Minibinder design against a Corynebacterium PE family protein

The target was a PE family protein from Corynebacterium, possibly a single domain of it. Its binding site was a largely helical surface of nonpolar side chains interspersed with polar and charged ones, together with a proline-rich loop.

Target sequence: MRGISVEDISIAPQAIRAMVKRGLEELEERIGAHGAAPPALPTHAVGQAFREQAVRLSEVYRSMHAEEITRMQRLSALLRDVLRDIDRVEDTDREHARDMERWG

Starting binder, 66 residues in two helices: SAKEALKLIKKAALKNASEFSRAVSEAEEEAEELGGDPEAIRRMREYLEEMFDGLLEVVDIFLEAL

Computed backbone of the complex, before any changes:
Amino acid sequence: MRGISVEDISIAPQAIRAMVKRGLEELEERIGAHGAAPPALPTHAVGQAFREQAVRLSEVYRSMHAEEITRMQRLSALLRDVLRDIDRVEDTDREHARDMERWG
Amino acid sequence: SAKEALKLIKKAALKNASEFSRAVSEAEEEAEELGGDPEAIRRMREYLEEMFDGLLEVVDIFLEAL
């Protein structure tokens, strides 16, 4: 499969903002869903030797789950910064265009 | 820049997925040898793998758009 075409580079700023906003909403929904469903291996239905290993394995799963939620939260914060930067650039462009219209 | 930060997040996510596979593979093998429930173990691994894949999909979408 070929990579992204040159046409993708010309995405309008408002389309990028809408995509970032939708991505942020979806990401936050995923963070909530995964946070409500931490991994849990049943430890009472197995023999005593496996019980010790089930505890160890559950600790690994929970540790990795927590790290990935943290990573999702970092991505969410990044997307919020991107949205803020888009808004700031658009405010500056509006001021710049107004100045050029006044002089031109 | 947002693109560089996305690249760092992707690099960290890929490293975590690799370390996850390594960290759990020996523990899962040992648990199965001791009579653990292989379906429960498989379900938990698949849940975490789907979670990791979902994050990478979102990161890749924005790496290409931004």
């Amino acid at each position: 499969m070929r990579g992204i075409s040159v046409e993708d580079i010309s995405i309008a700023p408002q389309a990028i903002r809408a995509m970032v906003k939708r991505g942020l909403e979806e990401l936050e929904e995923r963070i909530g869903a995964h946070g409500a469903a931490p991994p849990a291996l049943p430890t009472h239905a197995v023999g005593q030797a496996f019980r010790e290993q089930a505890v160890r394995l559950s600790e690994v799963y929970r540790s990795m789950h927590a790290e990935e939620i943290t990573r999702m939260q970092r991505l969410s914060a990044l997307l919020r910064d991107v949205l803020r930067d888009i808004d700031r650039v658009e405010d500056t462009d509006r001021e710049h265009a107004r100045d050029m219209e006044r002089w031109g | 820049s947002a693109k560089e930060a996305l690249k760092l997040i992707k690099k960290a996510a890929l490293k975590n997925a690799s370390e996850f596979s390594r960290a759990v593979s020996e523990a899962e093998e040992e648990a199965e040898e001791l009579g653990g429930d292989p379906e429960a173990i498989r379900r938990m691994r698949e849940y975490l793998e789907e979670m990791f894949d979902g994050l990478l999909e979102v990161v890749d979408i924005f790496l290409e758009a931004l």

All structures and outcomes described here were computed, and remain plausible predictions that no experiment has checked. Each variant carried one or two swaps in the binder and was compared with the incumbent, the best design up to that point.

1. The swap p.Phe20Val, in the first helix, replaced a ring that lay against target Tyr61 and Met64. It was predicted to weaken binding, and the starting design stayed. Valine kept the contact with Met64 but lost Tyr61, probably because it was too short to span both.

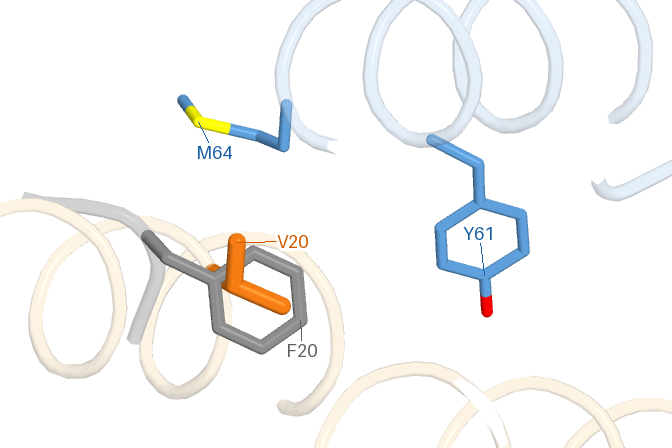
The p.Phe20Val swap (old side chain gray, new one orange) with target Tyr61 and Met64 (blue). The close-ups each come from a single predicted structure, whose polar contacts are dashed; only those that persist from model to model count as bonds in the text.

2. This variant combined p.Ala27Val and p.Leu66Val. Ala27, in the first helix, had grazed target Leu57, while the terminal Leu66 had rested on target Val82. The variant ranked lower and was dropped. Val27 packed against Leu57, but Val66 found no stable partner, and binder Leu34 lost target Phe50. Those losses may have outweighed the gain.

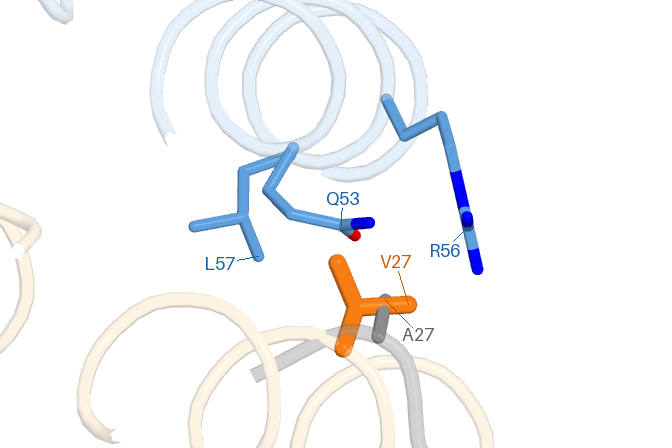
The p.Ala27Val swap with target Gln53, Arg56 and Leu57.

3. In the second helix, p.Leu48Ile came with p.Met51Thr. Leu48 had touched target Tyr61 and His65, and Met51 had nestled among target His34, His65, Glu68, Ile69 and Met72. Predicted affinity fell, so neither was kept. Ile48 retained its partners and added target Pro39, whereas Thr51 reached only His34 and Glu68. Replacing a long, flexible side chain with a short polar one was the likelier cost.

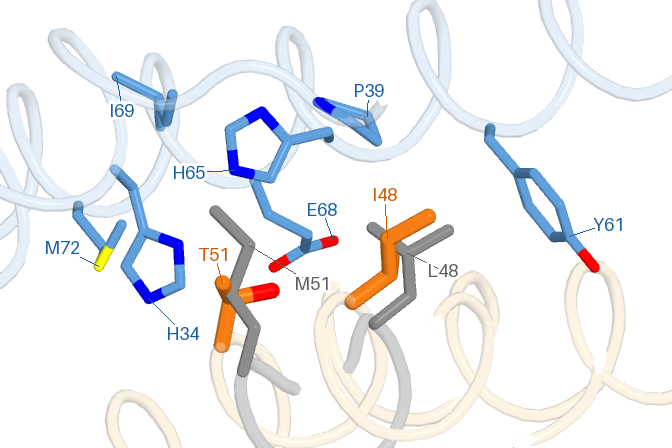
The p.Leu48Ile and p.Met51Thr swaps with target residues including His34, Tyr61, His65 and Met72.

4. The swaps p.Met44Phe and p.Leu55Met also lay in the second helix. Met44 had contacted target Pro39 and Tyr61, and Leu55 had contacted target Glu68, Arg71, Met72 and Leu75. The result was a poorer predicted binder and was discarded. Phe44 added target Ala40, Leu41 and Leu57, but Met55 lost Leu75. Hydrogen bonds from binder Asn16 to Glu68, and from binder Glu28 and Ile41 to Tyr61, also vanished, suggesting that the new side chains had disturbed the fit.

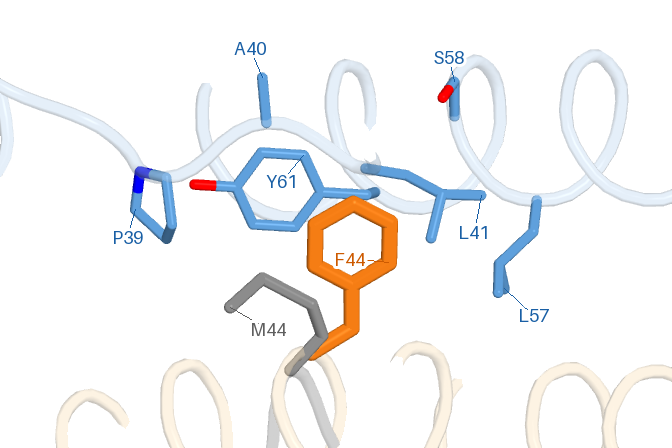
The p.Met44Phe swap with target residues including Pro39, Leu41, Leu57 and Tyr61.

5. The swap p.Ala13Thr enlarged a first-helix residue that had only brushed target Arg71. Predicted affinity was essentially unchanged, and the incumbent remained. Threonine lightly touched target Glu68 and Arg71, with small contact shifts elsewhere. The position seemed too peripheral for this modest change to matter.

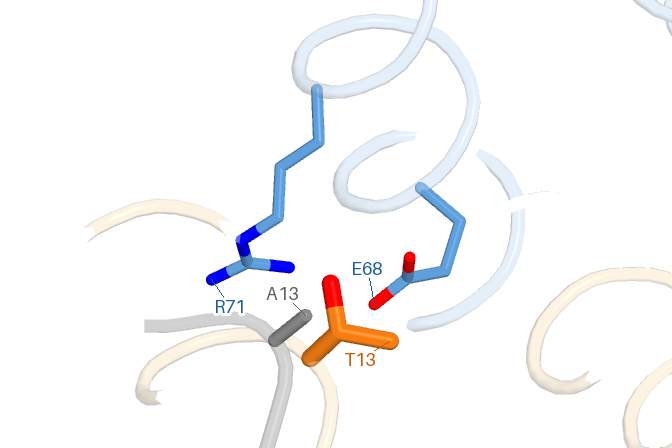
The p.Ala13Thr swap with target Glu68 and Arg71.

6. With p.Glu28Ala, the first helix gave up a side chain that had leaned on target Leu57 and hydrogen-bonded to target Tyr61. This was predicted to impair binding, and Glu28 was retained. The complex could not be modelled with confidence, so the loss of those interactions was only a possible explanation.

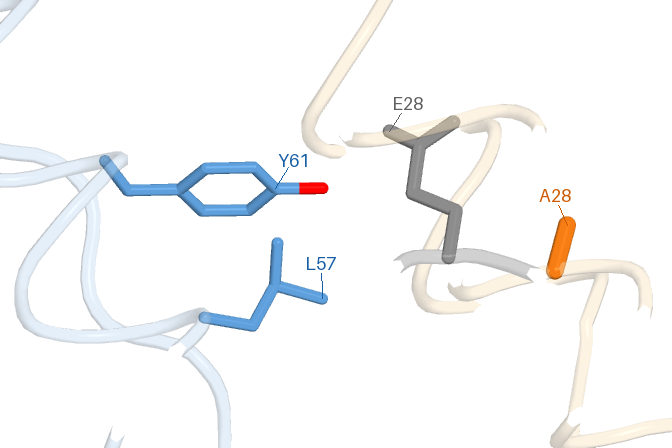
The p.Glu28Ala swap with target Leu57 and Tyr61.

7. Near the end of the second helix, p.Phe62Trp changed a ring seated against target Met19, Val20, Gly23 and Leu79. The variant ranked lower and was set aside. Its placement on the target was uncertain. Glycine can leave a shallow hollow on a helix, and the larger indole may not have fitted there.

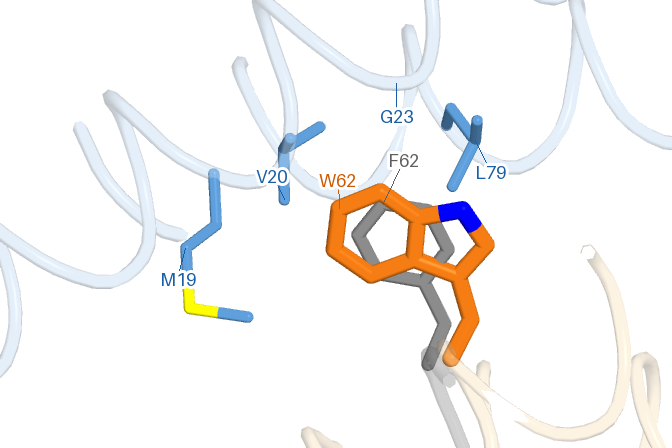
The p.Phe62Trp swap with target Met19, Val20, Gly23 and Leu79.

8. This variant paired p.Asp37Thr with p.Tyr47Ala. Asp37, in the binder's connecting loop, had made no lasting target contact. Tyr47, in the second helix, had packed against target His34 and His65 and hydrogen-bonded to His34 and the backbone of target Ala37. Predicted affinity fell sharply, and both swaps were rejected. No reliable binding arrangement emerged. Losing the tyrosine's ring and hydroxyl was the obvious suspect, although the loop swap could have contributed.

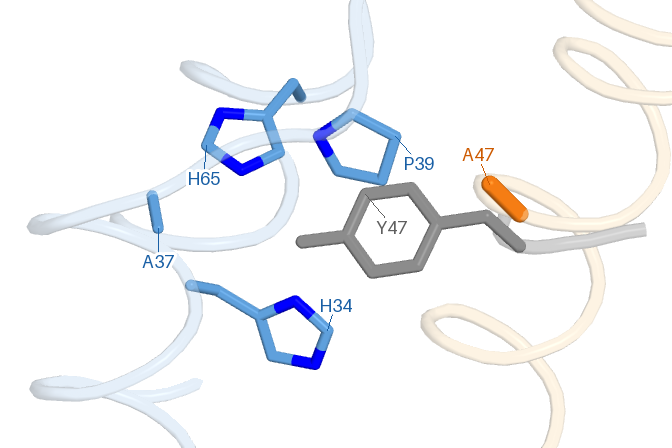
The p.Tyr47Ala swap with target His34, Ala37, Pro39 and His65.

9. The swaps p.Asn16Ala and p.Glu30Asp shortened polar residues in the first helix. Asn16 had hydrogen-bonded to target Glu68 and touched target Arg71. Glu30 had packed and hydrogen-bonded with target Gln53 and formed a salt bridge with target Arg56. The pair was predicted to strengthen binding, and this variant became the incumbent. Ala16 merely skimmed target Met64 and Arg71, Asp30 kept only the packing on Gln53, and binder Glu28 lost its hydrogen bond to target Tyr61. The contacts did not explain the gain, though alanine's preference for helices may have helped.

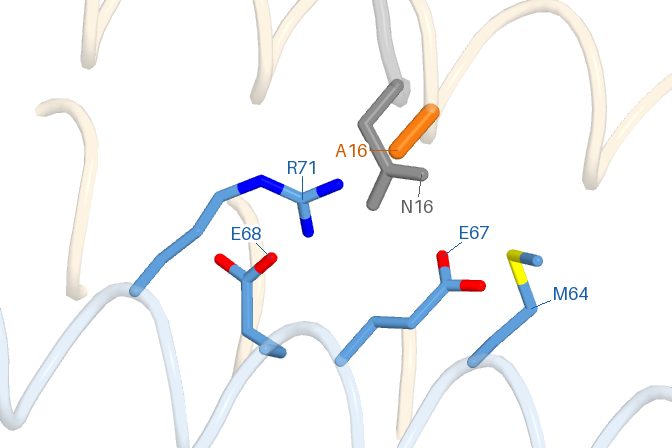
The p.Asn16Ala swap with target Met64, Glu67, Glu68 and Arg71.

10. Next came p.Ile9Arg and p.Leu66Met, near opposite ends of the binder. Ile9 had sat against target Leu75, and Leu66 against target Val82. This was a far poorer predicted binder and was not kept. Arg9 lay against target Arg74 instead, and Met66 had no consistent contact. Binder Phe20 also lost target Tyr61, and binder Asp30 lost target Gln53. Trading nonpolar packing for neighboring positive charges plausibly did much of the damage, though neither swap was tested alone.

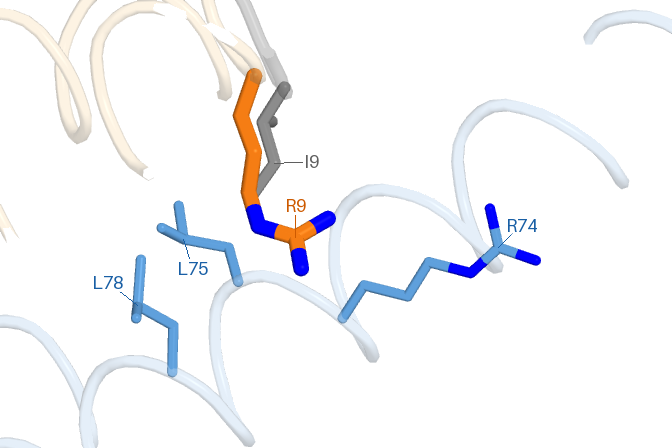
The p.Ile9Arg swap with target Arg74, Leu75 and Leu78.

11. In the first helix, p.Ala23Ile replaced a methyl group that had scarcely reached target Val60. Predicted affinity rose, and the swap was carried forward. Isoleucine packed properly against Val60, probably filling a gap over this nonpolar side chain.

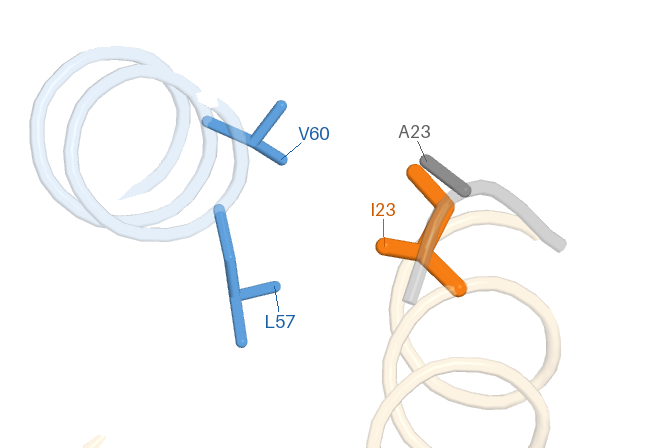
The p.Ala23Ile swap with target Leu57 and Val60.

12. The swap p.Ala65Glu put a charge at the end of the second helix, where alanine had touched target Met19. The variant ranked about level with the incumbent, which stayed. Glutamate still contacted Met19, perhaps using its carbon stem while leaving its charge in solvent.

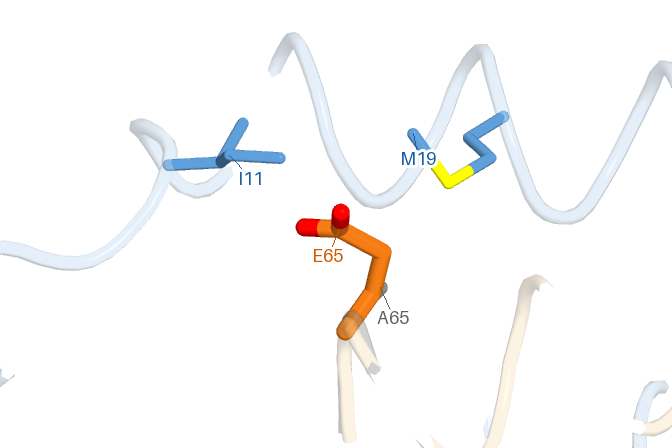
The p.Ala65Glu swap with target Ile11 and Met19.

13. This variant joined p.Ala2Pro with p.Val58Ile. Ala2, at the start of the first helix, had grazed target Leu78 and Val82. Val58, in the second, had packed against target Leu27 and Leu75. Together the swaps were predicted to improve binding, and both were adopted. Pro2 settled on Val82, Ile58 added target Glu26, and binder Glu50 gained a salt bridge with target Arg30. Either swap could have helped, since proline suits a helix's first turn and isoleucine reaches farther than valine.

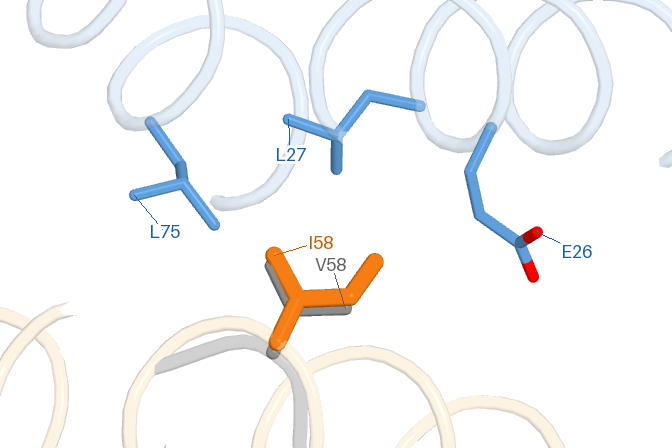
The p.Val58Ile swap with target Glu26, Leu27 and Leu75.

14. The swaps p.Ala12Ser and p.Phe62Leu affected one helix each. Ala12 had been in faint contact with target Arg71, and Phe62 had covered target Met19, Val20, Gly23 and Leu79. Predicted affinity held roughly steady, so the incumbent stood. Ser12 packed and hydrogen-bonded with Arg71, while Leu62 kept only Val20 and Leu79. Binder Met51 gained target Ile69, and binder Ile58 lost target Leu75. Gains and losses may have cancelled, or leucine may simply have sufficed.

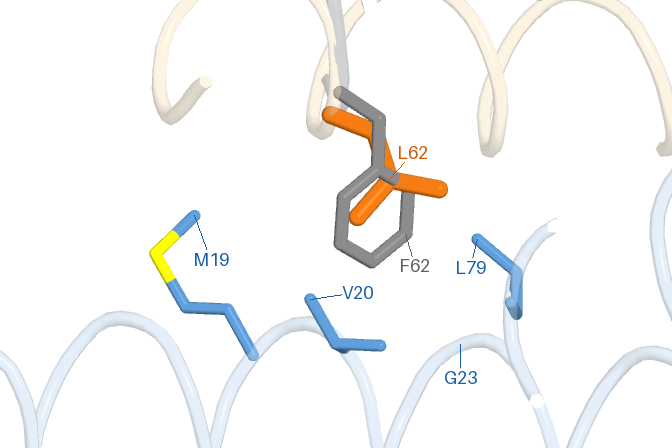
The p.Phe62Leu swap with target Met19, Val20, Gly23 and Leu79.

15. Here p.Phe20Ile accompanied p.Phe62Ile. Phe20 had spanned target Tyr61 and Met64, and Phe62 had occupied the patch around target Gly23. The variant was predicted to weaken binding and was dropped. Ile20 lost Tyr61, as valine had, and Ile62 touched only target Val20 and Leu79, as leucine had. Binder Ile58 and Leu66 lost target Leu75 and Val82, respectively, although binder Tyr47 gained hydrogen bonds. The comparison with variants 1 and 14 pointed toward position 20 without isolating it.

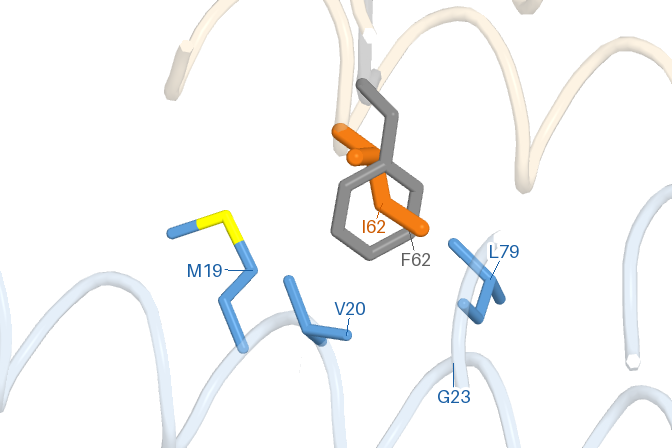
The p.Phe62Ile swap with target Met19, Val20, Gly23 and Leu79.

16. In the second helix, p.Arg43Glu was combined with p.Ile61Lys. Arg43 had lacked a regular target partner, and Ile61 had just brushed target Met19. The ranking hardly moved, and neither swap was taken up. Glu43 likewise made no persistent contact, while Lys61 lay against Met19. Both positions were probably exposed enough to tolerate these charges.

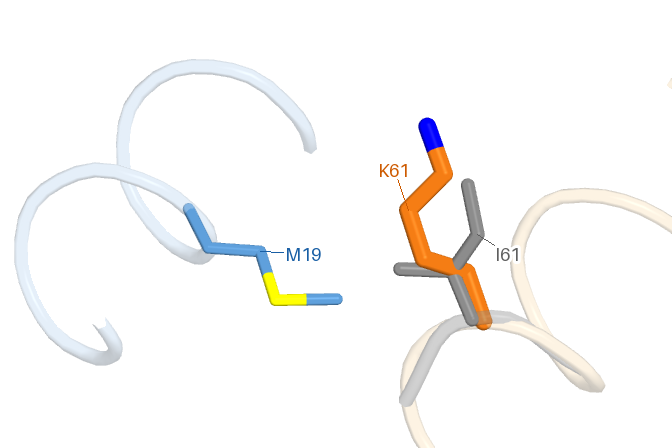
The p.Ile61Lys swap with target Met19.

17. The swaps p.Val24Ile and p.Ala65Val each added nonpolar bulk. Val24, in the first helix, had no stable target contact in the incumbent, and Ala65 had touched target Met19. The variant was a better predicted binder and became the incumbent. Ile24 grazed target Leu57, and Val65 stayed on Met19. Binder Gly35 gained a backbone-to-backbone hydrogen bond with target Gly47, and binder Tyr47 exchanged target His65 for Pro38. A subtle reseating against the target's loop may have helped, but neither swap could be credited alone.

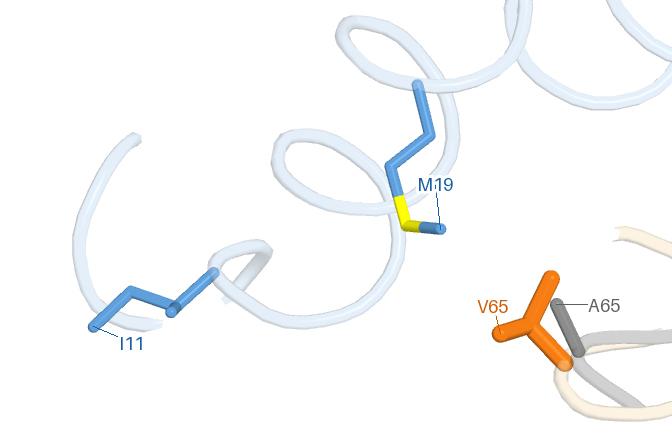
The p.Ala65Val swap with target Ile11 and Met19.

The best design overall was variant 17, which carried p.Ala2Pro, p.Asn16Ala, p.Ala23Ile, p.Val24Ile, p.Glu30Asp, p.Val58Ile and p.Ala65Val. It ranked far higher than the starting design, and its interface was modelled with confidence.

Final binder: SPKEALKLIKKAALKAASEFSRIISEAEEDAEELGGDPEAIRRMREYLEEMFDGLLEIVDIFLEVL

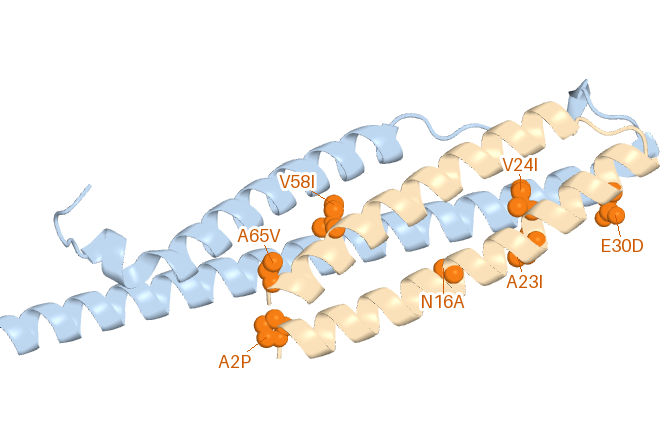
The final complex, with the target pale blue, the binder pale orange and side chains that differ from the start as orange spheres.

The predictions favored extended nonpolar packing from both binder helices. In the first, they favored an aromatic ring at position 20 over target Tyr61 and Met64, isoleucine at 23 over target Val60, and a nonpolar residue at 9 against target Leu75. In the second, they favored Tyr47 hydrogen-bonding at target His34, a long Met51 reaching target Ile69 and Met72, and medium-sized nonpolar residues at 44, 48, 55 and 58. Binder Phe62 suited the patch around target Gly23, where leucine was tolerated alongside another swap, and binder Pro2 and Leu66 covered target Val82. Much of this evidence came from paired swaps.

Polar contacts from binder positions 16 and 30 appeared dispensable, and positions 43, 61 and 65 accepted charged replacements. The predictions argued against valine at 20, alanine at 28 and tryptophan at 62. Less directly, they discouraged shortening binder Tyr47 or Met51, replacing binder Leu66, or placing a positive charge at position 9 beside target Arg74.